Mutating a minibinder against a bacterial Mut7-C RNase domain-containing protein

The target was a bacterial Mut7-C RNase domain-containing protein, and the sequence used may represent one domain of it.

Target sequence: MSGAQYPGKRFAVDIMLGKLAKWLRVLGFDASSMLLDDRVRVDRLMSEGIIPVTRREKFRGIEGVVFVRNDHQFAQLKELISSLSMGIDELRPFSRCGLCNAELFQIPRGAVLGAVPDYVFETASDFRKCPECARVYWPGSHRQEMFDKLKSVTGWDLRAGGGNGGERHR

The binding site combined a hydrophobic patch (I15, M16, M34 and L35) with many basic residues, including K19, K22, R55, R56 and K58. It also offered acidic and polar groups at D37, D71 and Q76.

Starting minibinder, 79 residues: NMSEEELLEELADILDELEKEKDPEKMEELFKKFFKLLYEFIKKMEEDDDPEYYPEAIEILMEKIYKSMKRYQEIKEKQ

In silico complex, binder last:
């Protein structure tokens, strides 16, 4: 097994699963959104080591394609994690933009002045930015209830040590 | 009523059908169905509490339908 530089799983997520794609990116995976339109395209993706993910019946049962049945993003994530026997050691949270799929880069605290809530500026110490859309991320930048749902379906606590971005806590 | 994801599945199926269709009158019917369902999808997405993925899906759909419309115009020009 390679060290910290080993590339994680790469996903090609069908357009009807945009919210799932977002969460795969939040977990640190390269997750491209696209229309999975025919078998030739799906086979080519798999030959490149890319995992197709879809709800379209025409691709059900194809080896190497993750077919998800559920309508809700966290149930879909649970299906995908179970289907691929994924472990927490594969995750790189806080490393990718959920919207753009671009790798985030670290920026100094001074560069976020006025771009985040004041309490975040005063308390967080690790800021990152998307090079495509300029969105700023910090530990706990997602809502608390989303982390609670992620924990309930995965058993993984992705907020450990970072807090919830100043949202409510327990 | 169809969910947002079911609407996108149906829109993708229409695009598949358009890729195979050669009869311009049948293509016109599929375009009408596509835009009707796209309107329904947009309405449901406007009610969604997380619309951030919405532009990406729409952009992909619009690129594909644009290509189908270009092919339709080429077929009509050869008549």
């Amino acid at each position: 097994m390679s060290g910290a530089q080993y590339p994680g799983k790469r996903f090609a997520v069908d357009i009807m699963l945009g919210k799932l794609a977002k969460w795969l990116r939040v977990l640190g995976f390269d997750a491209s959104s696209m229309l999975l339109d025919d078998r030739v395209r799906v086979d080519r993706l798999m030959s490149e080591g890319i995992i197709p993910v879809t709800r379209r019946e025409k691709f059900r049962g194809i080896e190497g394609v993750v077919f998800v049945r559920n309508d809700h993003q966290f149930a879909q994530l649970k299906e995908l994690i179970s289907s691929l026997s994924m472990g927490i050691d594969e995750l790189r949270p806080f490393s990718r933009c959920g919207l753009c799929n671009a790798e985030l880069f670290q920026i100094p605290r001074g560069a976020v002045l006025g771009a985040v809530p004041d309490y975040v500026f005063e308390t967080a110490s690790d800021f990152r930015k998307c090079p495509e859309c300029a969105r700023v991320y910090w530990p706990g930048s997602h809502r608390q209830e989303m982390f609670d749902k992620l924990k309930s379906v995965t058993g993984w606590d992705l907020r450990a040590g970072g807090g919830n971005g100043g949202e409510r806590h327990r | 009523n169809m969910s947002e994801e079911e609407l996108l599945e149906e829109l993708a199926d229409i695009l598949d059908e358009l890729e195979k269709e050669k009869d311009p009158e049948k293509m016109e019917e599929l375009f009408k169905k596509f835009f009707k369902l796209l309107y329904e999808f947009i309405k449901k997405m406007e009610e969604d509490d997380d619309p951030e993925y919405y532009p990406e899906a729409i952009e992909i759909l619009m690129e594909k339908i644009y290509k189908s419309m270009k092919r339709y115009q080429e077929i009509k020009e050869k008549q």

On binder helix 1, E5, L8 and E9 lay against target M16, while E5, E9, D13 and D16 formed salt bridges along target R55, R56 and K58. Binder loop residues D48 and D50 paired with target K19 and K22, and helix 3 placed I60 and L61 on the hydrophobic patch. All structures here were modelled, and every verdict on binding is a prediction from those models, not a measurement.

Each trial mutated the best design so far, and its mutations were carried forward only if it scored above that design.

1. E52D left predicted affinity about the same. On binder helix 3, E52 had formed a salt bridge with target R135, whereas the shorter aspartate rested against target L99. The bridge may have been worth little, or the new contact may have offset its loss. The starting design stayed in place.

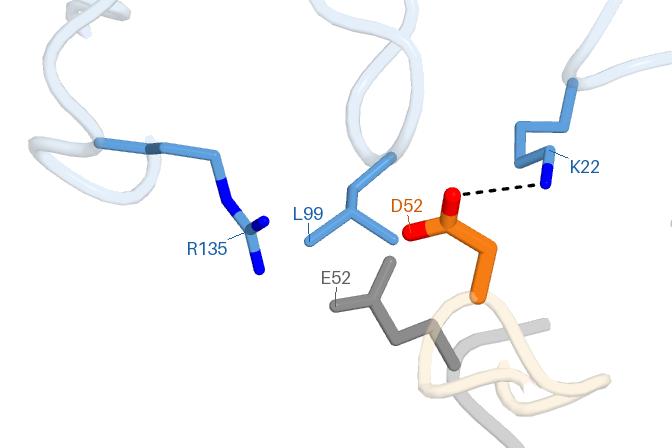
E52D near target K22, L99 and R135, with the old side chain in gray, the new one in orange and target residues in blue. Dashes in these pictures mark polar contacts in a single prediction; the discussion ignores those that don't recur across predictions.

2. E56A was predicted to strengthen binding and was kept. The glutamate on helix 3 had paired with target R25 and touched S33, while alanine made no lasting contact. Binder Y53 moved from target K19 to L99, and binder A57 met target I15. Trimming the side chain may have let the helix settle in a way that outweighed the lost salt bridge.

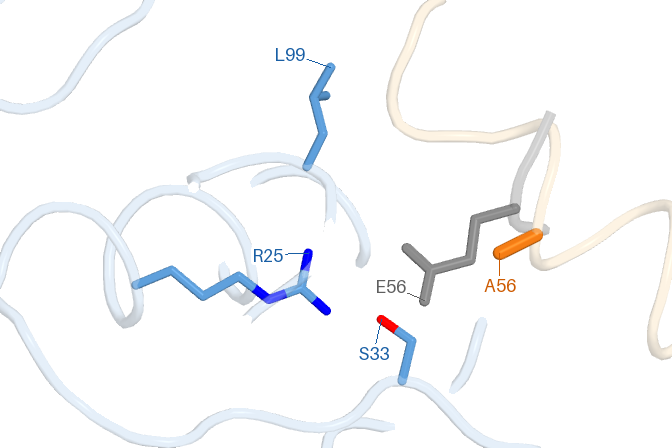
E56A with target R25, S33 and L99.

3. D50E scored about level with the best design so far and was not kept. Both acids formed a salt bridge from the binder loop to target K22, suggesting that this pairing tolerated either side-chain length.

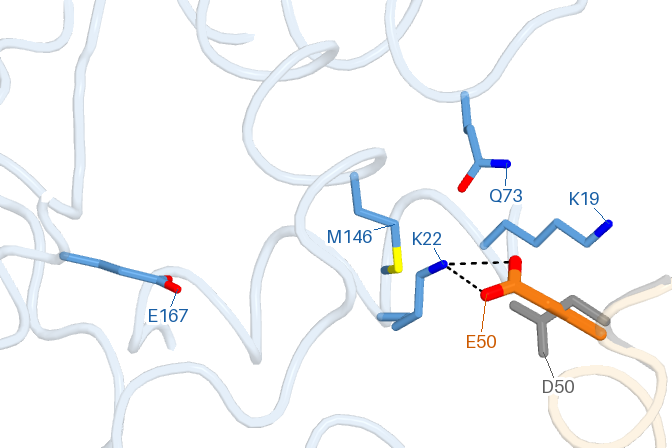
D50E with nearby target residues, including K19, K22 and Q73.

4. E4Q/L8M decreased predicted affinity. On helix 1, E4 had only grazed target K19, while L8 had sat against target M16. The mutant could not be placed reliably on the target, so its contacts were unknown. Flexible methionine may have fitted less well than branched leucine, but the two mutations were not tested separately.

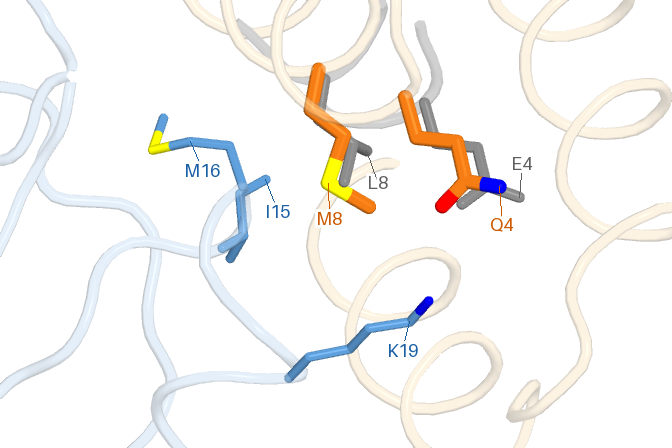
E4Q/L8M with target I15, M16 and K19.

5. E5Q increased predicted affinity and was carried forward. This helix 1 residue gave up its salt bridge to target R55, kept its contact with M16 and its hydrogen bond to Q76, and added a hydrogen bond to the backbone of target D71. Unlike a carboxylate, an amide can donate hydrogen bonds, and its neutrality probably suited a position beside an acidic residue. The gain came even though binder K64 now lay near the similarly charged target R41.

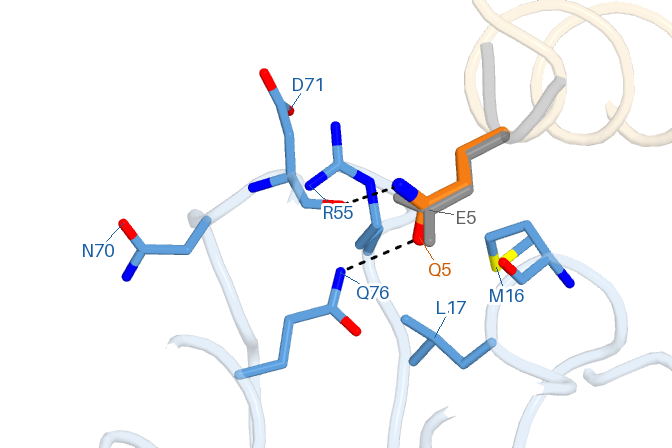
E5Q among target residues including M16, R55, D71 and Q76.

6. Y66K/K67E scored above the best design so far, and both mutations were kept. Neither helix 3 position engaged the target consistently before or after, so the contacts did not explain the result.

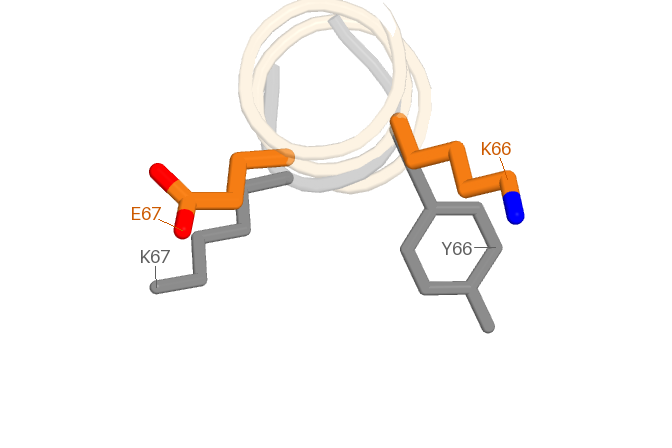
Y66K/K67E, with no target residue close enough to be drawn.

7. A12N was predicted to weaken binding greatly. A12, on helix 1, had nestled against target R56 and made a backbone hydrogen bond with it. The asparagine variant yielded no dependable bound arrangement. One plausible reading is that this close approach left little room for a larger, polar side chain.

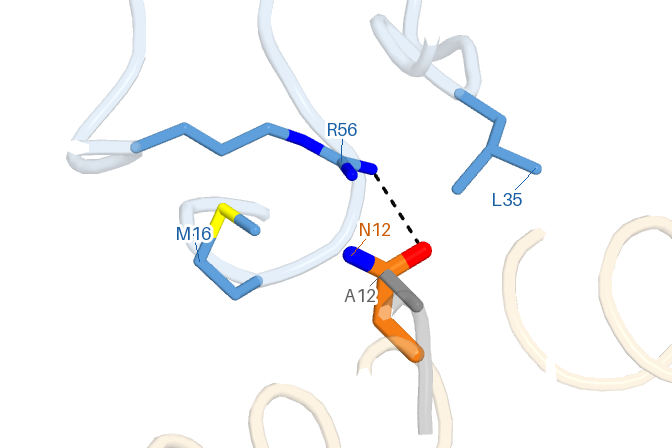
A12N with target M16, L35 and R56.

8. E9D/I60V scored below the best design so far. On helix 1, D9 retained the salt bridge to target R55 but no longer reached M16. On helix 3, V60 still touched target I15 but exchanged M34 for L35. Binder Q5 also rearranged its contacts, and binder A12 lost its backbone hydrogen bond to target R56. Either shortened side chain could have disturbed the fit over the hydrophobic patch.

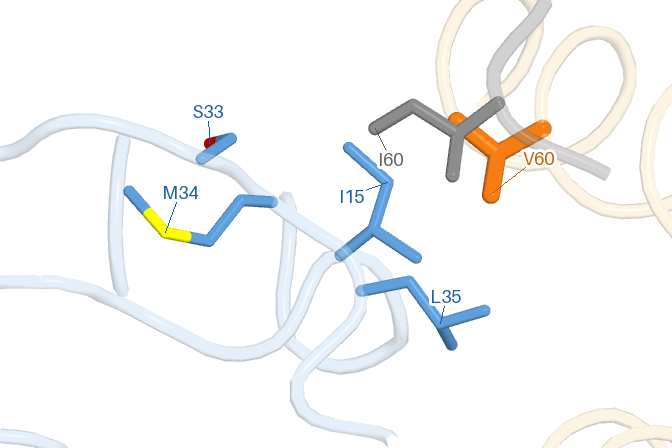
I60V with target I15, S33, M34 and L35.

9. With D16N, predicted affinity decreased. The salt bridges from this helix 1 aspartate to target R56 and K58 became hydrogen bonds, joined by another to the backbone of target D37. Binder E19 also came near the similarly charged target D37, and binder A12 lost its backbone hydrogen bond. A neutral amide appeared to be a poor substitute for a negative charge beside these basic residues.

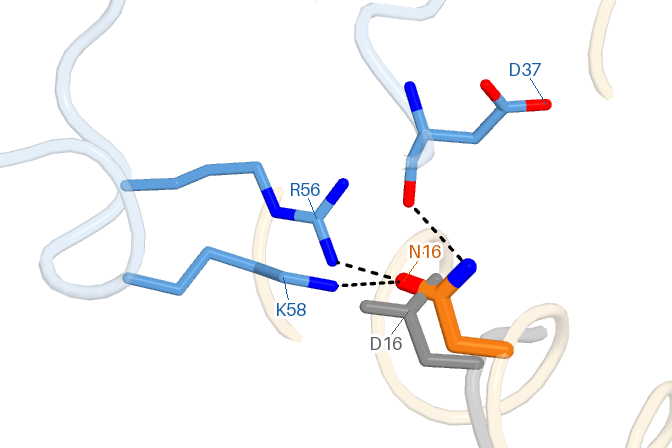
D16N with target D37, R56 and K58.

10. E10K/D50E was predicted to strengthen binding, and the pair was adopted. Position 10 on helix 1 had no persistent target contact in either form, and loop residue 50 kept its salt bridge to target K22. D50E alone had made little difference in trial 3, which hints at a role for E10K or for the changed background, but the contacts offered no explanation.

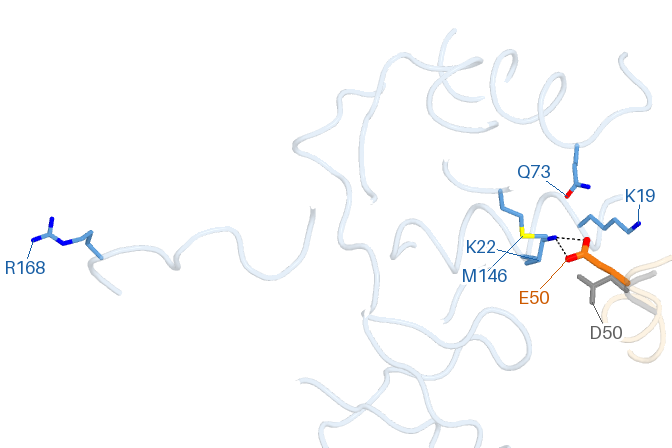
D50E with surrounding target residues, including K19, K22 and M146.

11. A12D/I60Q scored far below the best design so far. Binder A12 had lain against target R56, and binder I60 against target I15 and M34, but the mutant's placement was too uncertain to read new contacts. Crowding at position 12 would agree with trial 7, although a polar glutamine on the hydrophobic patch could also have been responsible.

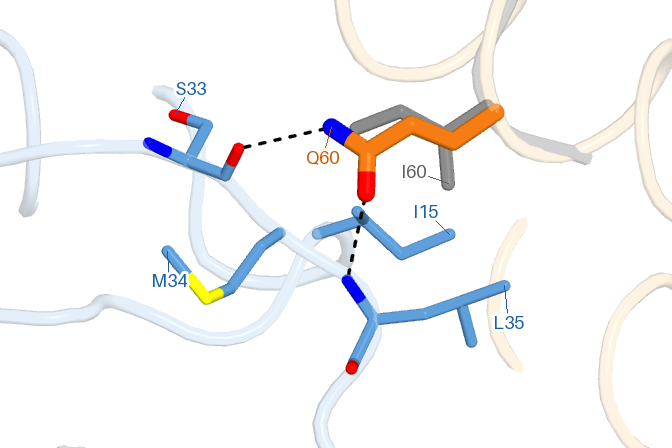
I60Q with target I15, S33, M34 and L35.

12. D16Y was predicted to weaken binding. Tyrosine leaned on target D38 in place of the salt bridges to R56 and K58, and binder E19 again approached target D37. Together with D16N, this suggested that the charge at position 16 was worth more than either neutral hydrogen bonds or aromatic bulk.

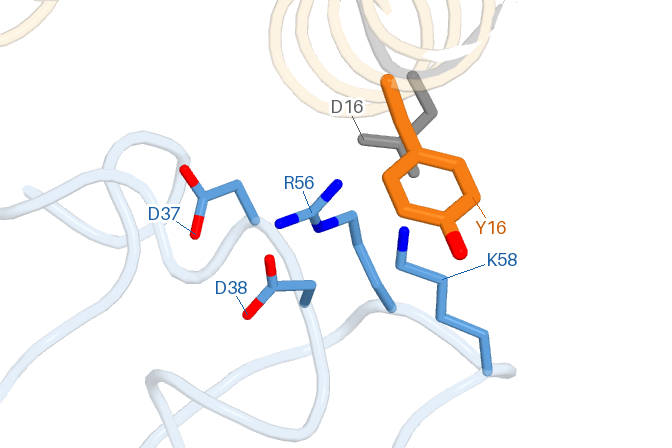
D16Y with target D37, D38, R56 and K58.

13. Q5F decreased predicted affinity. The ring lay against target R55, D71 and Q76, but lost glutamine's contact with M16 and its hydrogen bonds to Q76 and the D71 backbone. Binder A57 also parted from target I15. This polar corner of the site seemed to favor a side chain able to form hydrogen bonds.

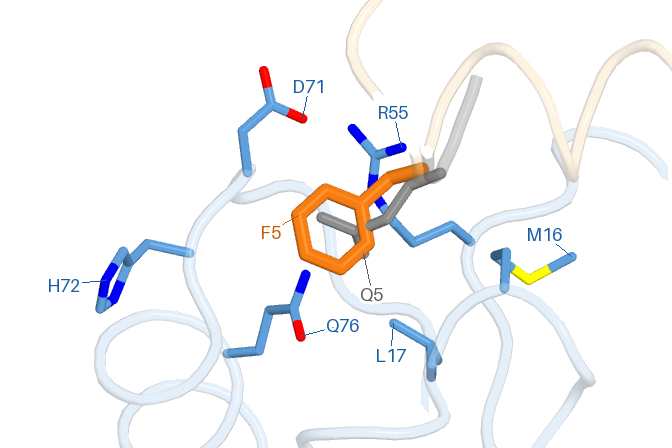
Q5F among target residues including M16, R55, D71 and Q76.

14. A56K/S68L increased predicted affinity, and both helix 3 mutations were retained. Where A56 had made no lasting contact, K56 just brushed target S33, and position 68 remained without a regular target partner. Binder I60 extended its contacts to target L35. That added hydrophobic packing may have helped, but neither mutation could be credited alone.

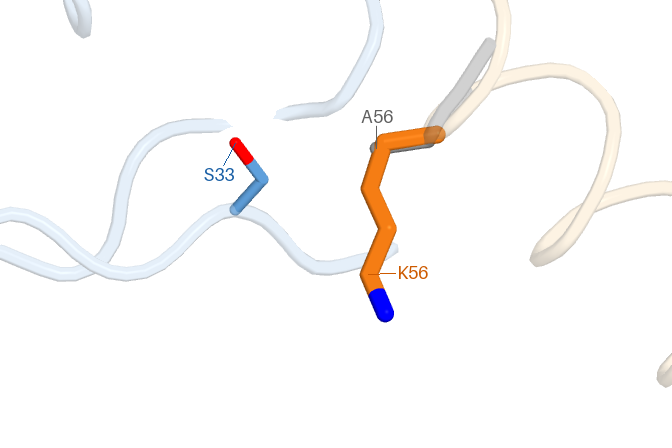
A56K with target S33.

15. E52L/A57V scored below the best design so far. On helix 3, residue 52 remained in marginal contact with target L99 and R135, and residue 57 still met target I15. The clearer change was at binder Y53, which shifted from target K22 and L99 to G18 and K19. Either mutation may have nudged the helix into a less favorable position.

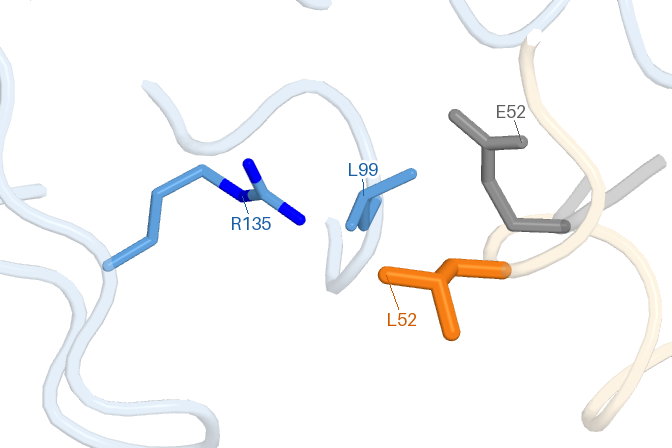
E52L with target L99 and R135.

16. Q5Y/L8I was predicted to weaken binding. Y5 spread across target M16, L17, R55, D71 and Q76, and I8 reached target I15 as well as M16. However, glutamine's hydrogen bonds disappeared, and binder Y54 lost contact with target K19. As with Q5F, aromatic packing may not have repaid the lost hydrogen bonds, though L8I could have contributed.

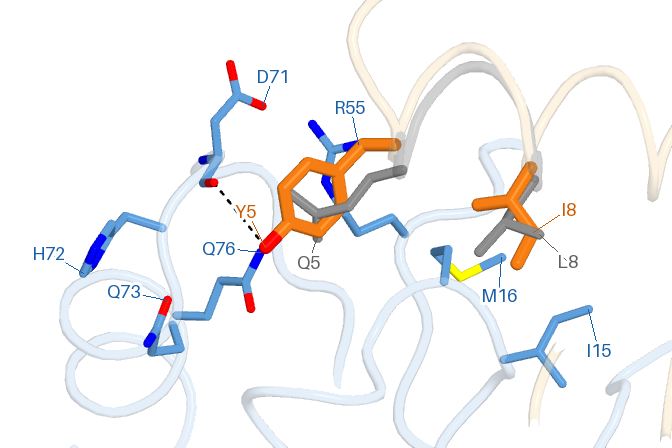
Q5Y/L8I among target residues including I15, M16, R55, D71 and Q76.

17. With E9D/L61W, predicted affinity decreased sharply. D9 kept the salt bridge to target R55 but lost glutamate's packing against M16 and R55, while W61 on helix 3 touched target I15 as leucine had. Binder Q5 rearranged, much as in trial 8, and binder A12 no longer rested on target R56. The recurring shift suggested that E9D disturbed helix 1, and the bulky tryptophan may have added strain, but neither was tested alone.

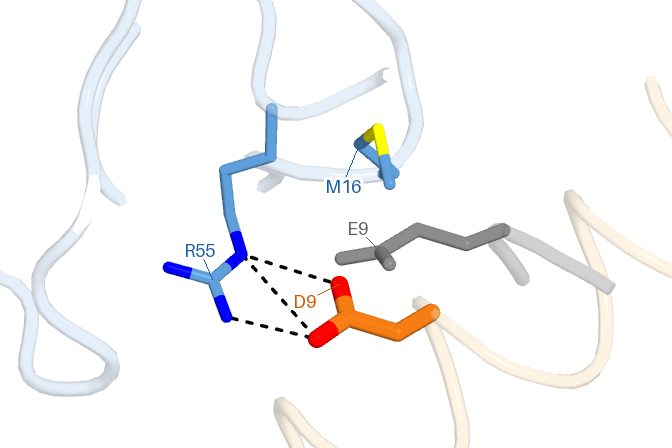
E9D with target M16 and R55.

The best design overall came from trial 14 and carried E5Q/E10K/D50E/E56K/Y66K/K67E/S68L relative to the start. It scored far above the starting design, and its interface was modelled with confidence.

Final sequence: NMSEQELLEKLADILDELEKEKDPEKMEELFKKFFKLLYEFIKKMEEDDEPEYYPKAIEILMEKIKELMKRYQEIKEKQ

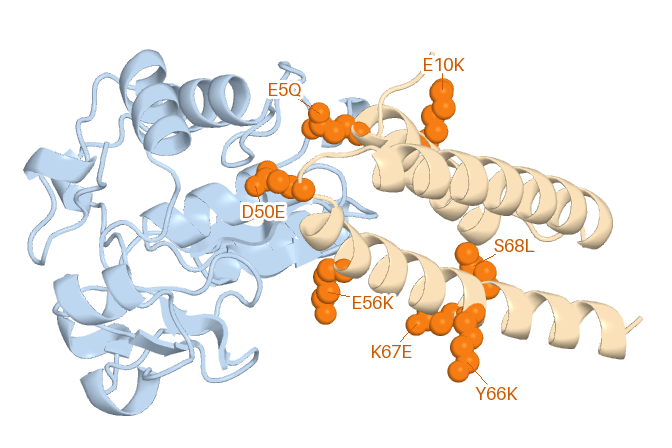
The final complex, with the target in pale blue, the binder in pale orange and side chains that differ from the start as orange spheres.

Against this target, the predictions favor a hydrophobic center supported by well-placed charges. Binder L8, A57, I60 and L61 covered the patch around target I15 and M16. Acids at binder positions 9, 13 and 16 met target R55, R56 and K58, an acidic loop at 48 to 50 met target K19 and K22, and binder K64 paired with target D37. The models preferred a neutral, hydrogen-bonding glutamine at position 5, a small alanine at 12, and alanine or (alongside L68) lysine over glutamate at 56. Either acid served at 50 and 52, and some predicted gains came with changes outside the interface.

The predictions argue against larger polar residues at binder position 12, loss of the negative charge at 16 and aromatic rings at 5. More tentatively, because these mutations came in pairs, they also disfavor shortening E9, making I60 smaller or polar, replacing L8, and enlarging A57 or L61.